Scientist: The target is a bacterial Rrf2 family transcriptional regulator: MRLSCRGRYVTRAMIELALHHGKEPLPLATIEKNQGISKKYLTQLMGVLKLTGLIRVVRGKNGGYLLARAPSEITLADILYAVEGDMSLIDCVKDAKLCYRSDECISRPTWVELSELIKDYLGTTTLEDILKKGIFLQMSGANK

The starting binder is: GSDKIEKAIKLLKELLKMFEKSSDSDKTKEFVKFLKTFLDEAEELHKKGQDDLAEKAIKDFILYVIIFIIYQDDDD

Computed backbone of the complex, before any changes:
């Protein structure tokens, strides 16, 4: 099961902004460095995030990016919907349909139920919830 | 009675099996073992009638899966 590249990288960018919430605007280069996202791609993603109202841009010498709301007010569903548009989150989970067409694989009704369960939790899981776990530091390879 | 938690545990066990099959890496194997502890905990808490705590364990399971996917290395 995999999220799209856009979904993964936009969520990483939002996590970085949440880590710095309440501080000075975060420069693009810092997000690029800390989250491993190319400057070109990150610029495109930040444009989408600004247009959807999830971030604010501060112009000028000491400018950068800020969350538009507190990390406790932004869900993973908010972020993924902004990038994927009006597409059903169920369709994102079914991206591996070739592996599950046979009668011997997980049935389509089971996939639908699993997708709805995940969708429900994405709708209630905030950036603050992710920060509290701290596991993303372990996954990023930052601590050894 | 309420079968929401039992149904969620069953579905997440299927998700865990698929996740385990997706990679042979030691990191994935250790992560699968870690994730299983949350399902085992949720099952025991549900049997004791502590459904609020079972739901918390289920939420934690899903959250860790999502974080792992977000930060998964991609050689492609």
């Amino acid at each position: 099961m995999r999220l799209s590249c856009r979904g993964r990288y936009v969520t990483r960018a939002m996590i970085e902004l949440a880590l710095h919430h309440g501080k000075e605007p975060l420069p693009l280069a810092t997000i690029e460095k800390n989250q491993g996202i190319s400057k070109k791609y990150l610029t495109q993603l930040m444009g989408v995030l600004k247009l959807t109202g999830l971030i604010r841009v501060v112009r000028g010498k000491n400018g950068g990016y800020l969350l538009a709301r507190a990390p406790s007010e932004i869900t993973l569903a908010d972020i993924l919907y902004a990038v994927e548009g009006d597409m059903s989150l169920i369709d994102c989970v079914k991206d591996a349909k070739l592996c599950y067409r046979s009668d011997e694989c997980i049935s389509r009704p089971t996939w639908v139920e699993l997708s709805e369960l995940i969708k429900d939790y994405l709708g209630t899981t905030t950036l603050e919830d992710i920060l509290k776990k701290g596991i993303f530091l372990q996954m990023s390879g930052a601590n050894k | 009675g309420s079968d929401k938690i039992e149904k969620a545990i069953k579905l997440l066990k299927e998700l865990l099996k698929m996740f385990e099959k997706s990679s042979d890496s030691d990191k994935t194997k250790e992560f699968v073992k870690f994730l299983k502890t949350f399902l085992d905990e949720a099952e025991e808490l549900h049997k004791k009638g502590q459904d609020d705590l079972a739901e918390k364990a289920i939420k934690d399971f899903i959250l860790y899966v999502i974080i792992f996917i977000i930060y998964q290395d991609d050689d492609d």

Colleague: All structures and outcomes here are model predictions, plausible but unverified by measurement.

Scientist: In the first trial, do the binder mutations p.Ile67Trp and p.Tyr71Ile strengthen its hold on the target?

Colleague: No, predicted binding gets weaker, so both are dropped. In the binder's third helix, position 67 trades the target's Ile130 for Ile135. Tyr71 lies against the target's Arg12, Ile15 and Gln35, hydrogen-bonding to the last, whereas isoleucine meets only Met139. Losing the ring and hydroxyl may hurt, though either mutation could be responsible.

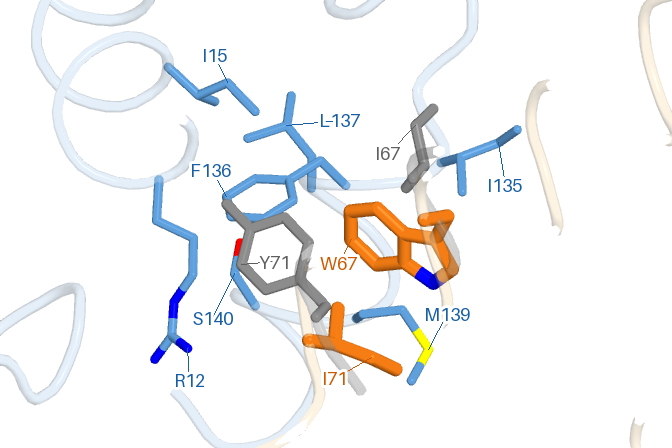
p.Ile67Trp and p.Tyr71Ile near Arg12, Ile15, Ile135 and Met139, with old side chains gray, new ones orange and target residues blue. Each close-up shows one of several predicted models, with close polar atoms joined by dashes; the text counts only contacts that most of the models share.

Scientist: Is the interaction likely to be reinforced by p.Glu14Met?

Colleague: No, it is likely left as is. In the binder's first helix, Glu14 grazes the target's Ile106, while methionine settles against both Ile106 and Thr110. That extra nonpolar contact apparently adds little, and Glu14 stays.

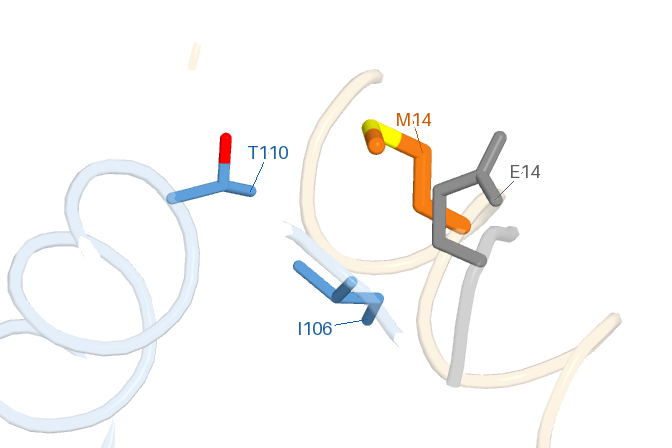
p.Glu14Met beside the target's Ile106 and Thr110.

Scientist: Imagine a binder differing from the running best only by p.Phe31Met. How would its affinity compare?

Colleague: Predicted affinity is comparable. Neither side chain at this second-helix position keeps steady contact with the target, which may explain the indifference, although the binder's Met18 picks up the target's Cys105. Phe31 remains.

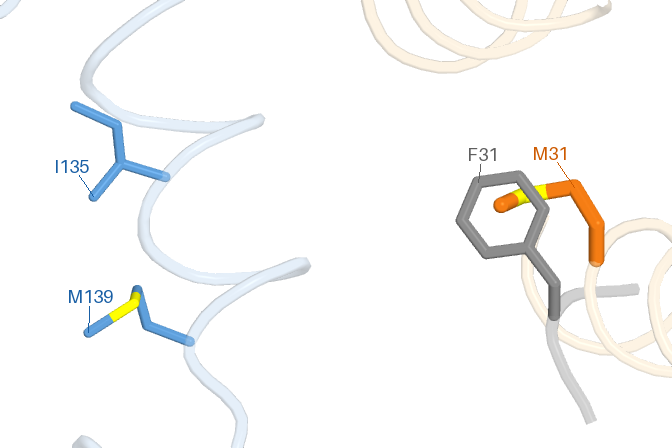
p.Phe31Met with the target's Ile135 and Met139.

Scientist: I'm worried p.Met18Ile with p.Lys59Arg might wreck binding. Should I be?

Colleague: No, the pair is predicted to leave binding alone. Isoleucine covers the target's Ile106 and Trp111, as methionine does. Arginine keeps lysine's contact with the target's Tyr121 and adds a hydrogen bond to Thr124, without evident benefit. Neither is kept.

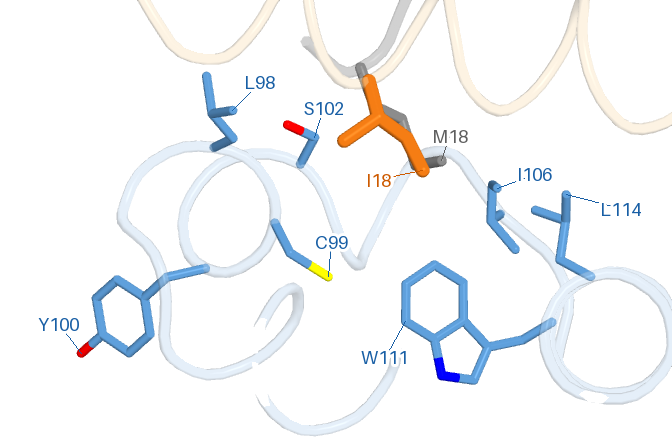
p.Met18Ile near the target's Ile106, Trp111 and Leu114.

Scientist: True or false: a variant with p.Leu11Gln and p.Tyr64Ile would outperform the running best.

Colleague: False, it is predicted to underperform, and is set aside. The binder's Leu11 rests on the target's Glu113 and Leu114, but polar glutamine only skims Leu114 and Leu117. Position 64 gives up the target's Lys133 and just brushes Leu137. The binder shifts, and its Leu12, Met18 and Ile66 lose contacts, suggesting that one or both original residues help seat it.

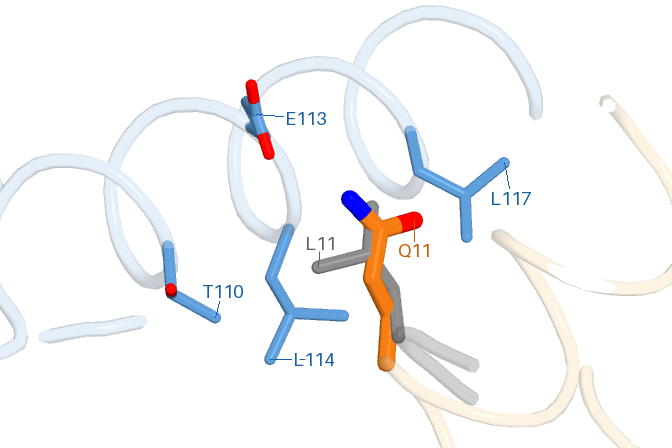
p.Leu11Gln facing the target's Glu113, Leu114 and Leu117.

Scientist: Do p.Ala8Lys and p.Ile62Met tighten the binder's grip?

Colleague: Yes, predicted binding strengthens, making this the running best. Lysine keeps alanine's contact with the target's Leu117. Position 62 stays on the target's Tyr121 but exchanges Leu117 for Ile118. Flexible methionine may fit that hydrophobic surface better, though the credit cannot be divided between the mutations.

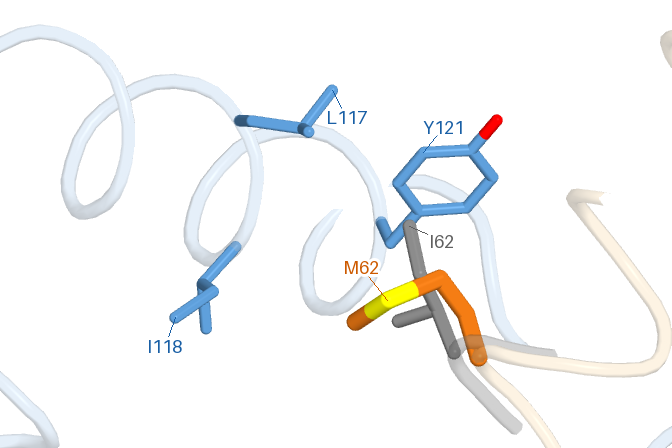
p.Ile62Met among the target's Leu117, Ile118 and Tyr121.

Scientist: Is p.Lys7Arg likely to reinforce the interaction?

Colleague: No, it likely stays the same. Both positive side chains form a salt bridge from the binder's first helix to the target's Glu113, so arginine seems to offer nothing new. Lys7 is retained.

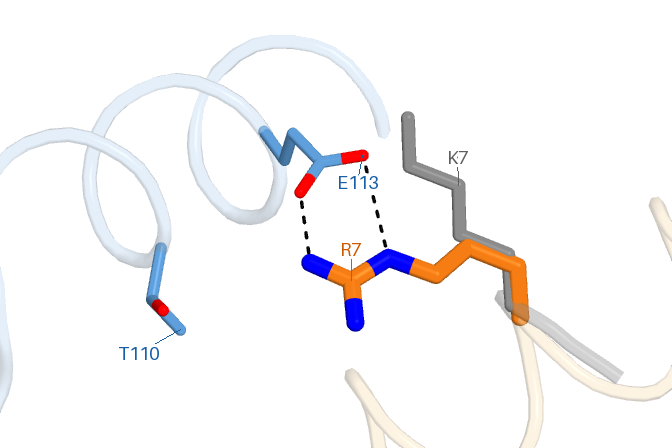
p.Lys7Arg near the target's Thr110 and Glu113.

Scientist: Suppose the only difference from the running best is p.Ile69Leu. How does affinity compare?

Colleague: Predicted affinity is higher, and the mutation is carried forward. Both residues, late in the binder's third helix, lie against the target's Leu3. Elsewhere, the binder's Glu14 gains contact with the target's Thr110, and its Gln72 with Arg2. Leucine branches farther from the backbone and suits helices better, which may help the binder settle.

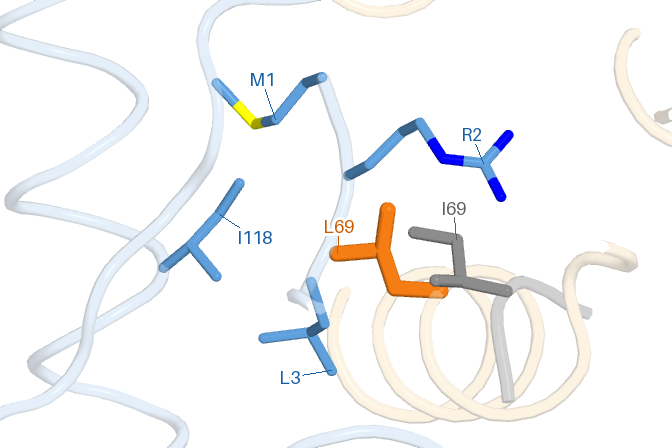
p.Ile69Leu beside the target's Met1, Arg2 and Leu3.

Scientist: Should I worry that p.Met18Ile by itself might wreck binding?

Colleague: No, predicted binding hardly moves. In this design, the binder's Met18 touches the target's Met1, whereas isoleucine meets Ile106 and Trp111. Either hydrophobic arrangement seems adequate, so methionine stays.

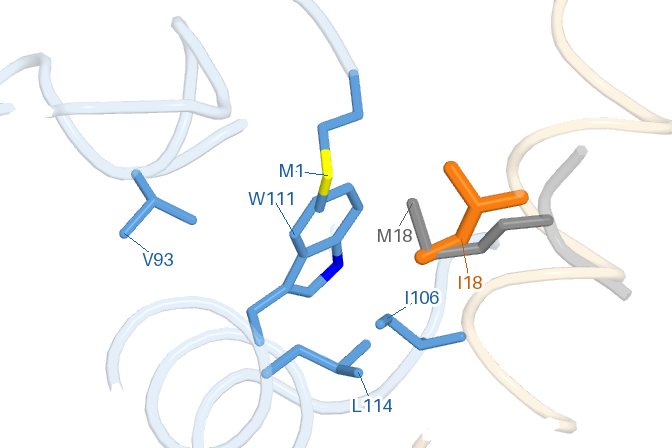
p.Met18Ile with the target's Met1, Ile106 and Trp111.

Scientist: True or false: adding p.Lys27Arg and p.Leu63Ile would beat the running best.

Colleague: True, the pair is predicted to outperform it and takes its place. Position 27, previously without a steady partner, now grazes the target's Ser140, while position 63 stays against Lys133. The binder's Phe31 and Phe34 gain the target's Phe136, and its Lys59 forms a salt bridge with Asp129, although contacts with Ile135 and Met139 disappear. The benefit may come from this rearrangement, which cannot be assigned to either mutation.

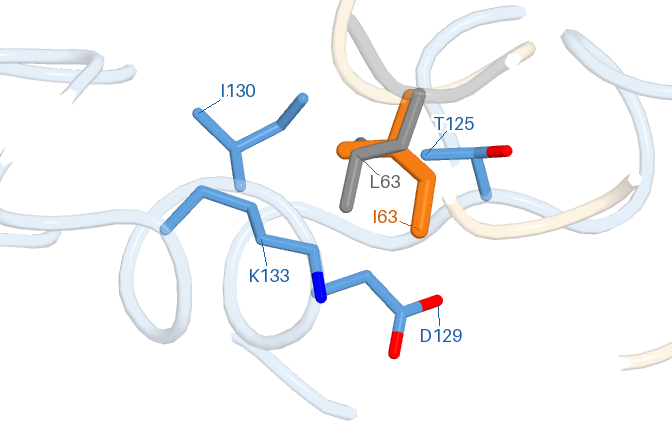
p.Leu63Ile near the target's Asp129, Ile130 and Lys133.

Scientist: Does p.Ile70Glu strengthen the binder's hold?

Colleague: No, predicted binding gets far weaker, so Ile70 stays. It nestles against the target's Thr11 and Ile15, with a backbone hydrogen bond to Arg12. Glutamate preserves that bond, touches Leu3 and hydrogen-bonds to Thr11, but loses Ile15. The binder's Leu11, Glu14 and Phe31 also lose contacts. Placing a charge in this largely nonpolar site probably costs more than the new bond repays.

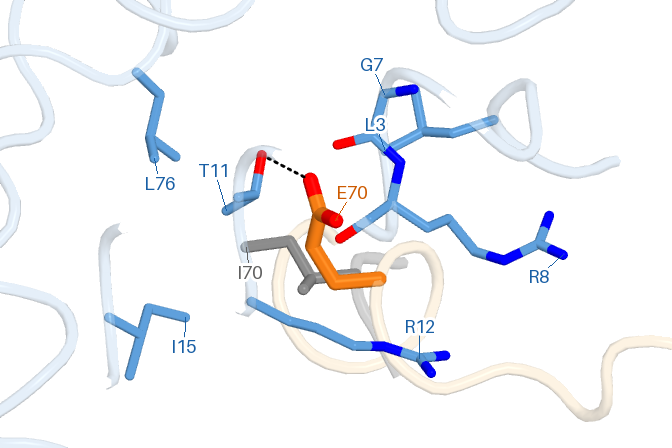
p.Ile70Glu among the target's Leu3, Thr11, Arg12 and Ile15.

Scientist: Are p.Lys59Arg and p.Ile66Leu likely to reinforce the interaction?

Colleague: No, it is likely unchanged, and neither is adopted. Arginine retains the target's Tyr121 and Asp129 and hydrogen-bonds to the Thr124 backbone. Leucine extends position 66 from the target's Tyr121 and Leu122 to Leu76 and Thr125. Losses elsewhere, including a hydrogen bond from the binder's Lys8 to the target's Tyr121, may offset those additions.

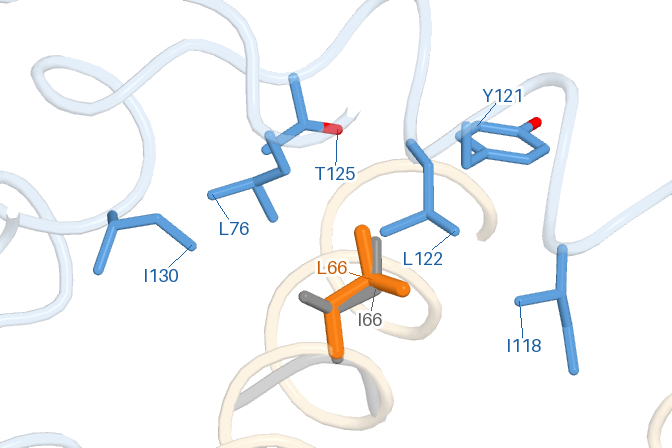
p.Ile66Leu near the target's Leu76, Tyr121, Leu122 and Thr125.

Scientist: Picture the running best with just p.Glu14Leu and p.Lys59Arg. How would its affinity compare?

Colleague: Predicted affinity is roughly unchanged, so both are left behind. Leucine has less contact with the target's Thr110 than glutamate does. Arginine keeps its partners and hydrogen-bonds to the target's Thr124 through side chain and backbone, while the binder's Phe34 and Tyr71 shed contacts. Again, extra hydrogen bonding brings no evident net gain.

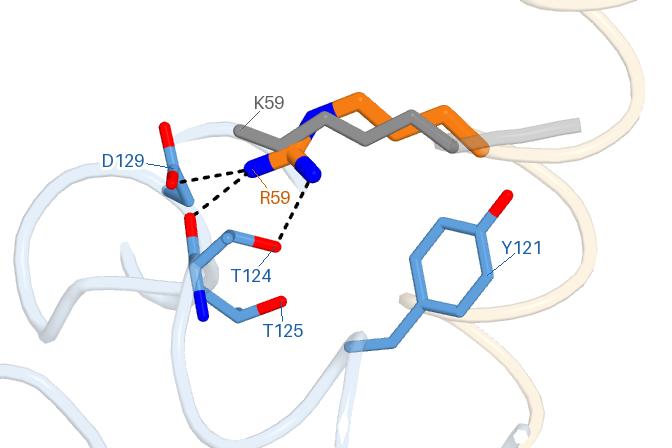
p.Lys59Arg beside the target's Tyr121, Thr124 and Asp129.

Scientist: I'm worried that p.Ile63Asp with p.Asp73Gln might ruin binding. Should I be?

Colleague: No, predicted binding stays about level, and the running best stands. Aspartate 63 remains against the target's Lys133, adding a salt bridge to it and hydrogen bonds to Tyr121. In the binder's tail, position 73 loses its backbone hydrogen bond to the target's Arg2, and the binder's Phe31 and Phe34 leave Phe136. Gains and losses may cancel, with the neighboring lysine making a negative charge tolerable.

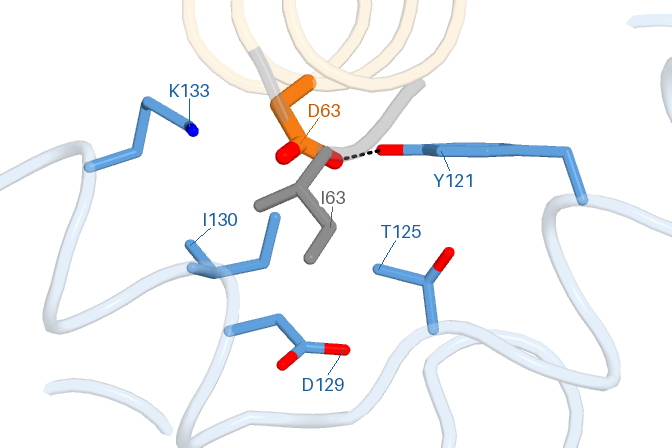
p.Ile63Asp near the target's Tyr121 and Lys133.

Scientist: True or false: a variant carrying p.Lys7Tyr and p.Ile70His would outperform the running best.

Colleague: False, it is predicted to underperform and is discarded. Tyrosine hydrogen-bonds to the target's Glu113, where the binder's Lys7 now has no steady contact. Histidine, like glutamate earlier, touches the target's Leu3 and hydrogen-bonds to Thr11 but loses Ile15. The salt bridge from the binder's Lys59 to the target's Asp129 also goes. A polar residue at 70 is the plausible cause, though this trial does not isolate it.

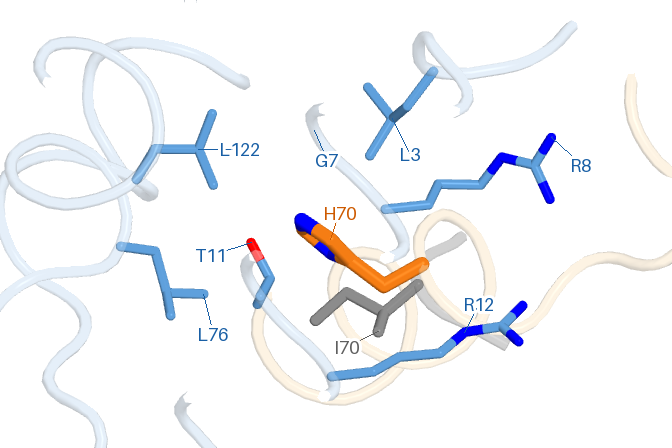
p.Ile70His with the target's Leu3, Thr11 and Arg12.

Scientist: Do p.Tyr71His and p.Asp74Pro strengthen the hold on the target?

Colleague: No, predicted binding weakens, and both are dropped. The binder's Tyr71 spans the target's Arg12, Ile15, Leu137 and Ser140 through Ala142, and hydrogen-bonds to Gln35. The smaller histidine keeps only Arg12. Proline, lacking aspartate's carboxylate, forfeits a salt bridge to the target's Arg8 and a hydrogen bond to Tyr9. Either loss could account for the decline.

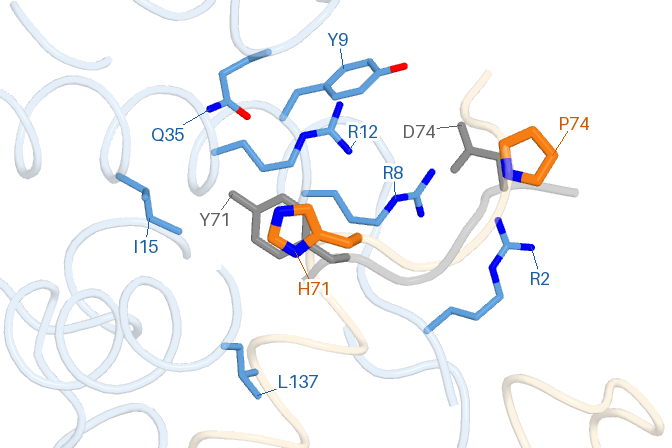
p.Tyr71His and p.Asp74Pro near the target's Arg8, Tyr9, Arg12, Ile15 and Gln35.

Scientist: Which design comes out best overall?

Colleague: The one combining p.Ala8Lys, p.Lys27Arg, p.Ile62Met, p.Leu63Ile and p.Ile69Leu. It is predicted to bind far better than the starting binder, with a confidently modelled interface. Its sequence is: GSDKIEKKIKLLKELLKMFEKSSDSDRTKEFVKFLKTFLDEAEELHKKGQDDLAEKAIKDFMIYVIIFLIYQDDDD

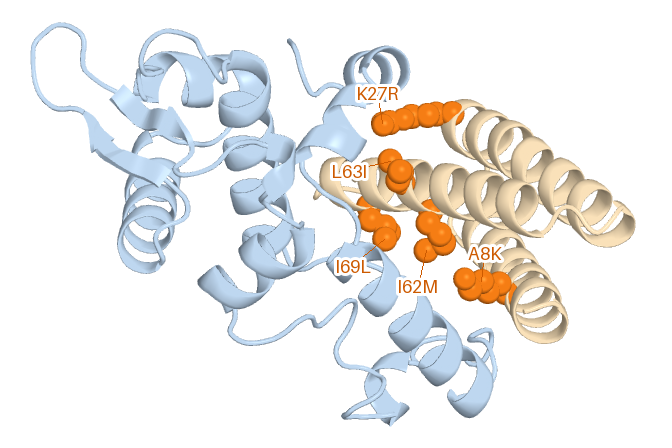
The final complex, with the target pale blue, the binder pale orange and side chains that differ from the start as orange spheres.

Scientist: What does this target want from a binder?

Colleague: The predictions favor a hydrophobic face with charged partners around it. The binder's Leu11, Leu12 and Leu15 cover the target's Leu114 and Leu117, while its Met62 and Ile66 cover Ile118, Tyr121 and Leu122. Its Phe31, Phe34, Tyr64 and Ile67 gather on the target's Phe136. The clearest single-mutation preferences are leucine at binder position 69, against the target's Leu3, and nonpolar isoleucine at 70, against Thr11 and Ile15. Paired mutations also suggest keeping a large, hydrogen-bonding aromatic at 71.

Around that face, the binder's Lys59, Asp60 and Asp74 complement the target's Asp129, Lys133 and Arg8, while binder positions 14, 18 and 63 appear more forgiving. The predictions argue against polar or charged residues at 70 and, less certainly, against a polar residue at 11 or a smaller one at 71. An added hydrogen bond is a poor reason to give up a good hydrophobic fit.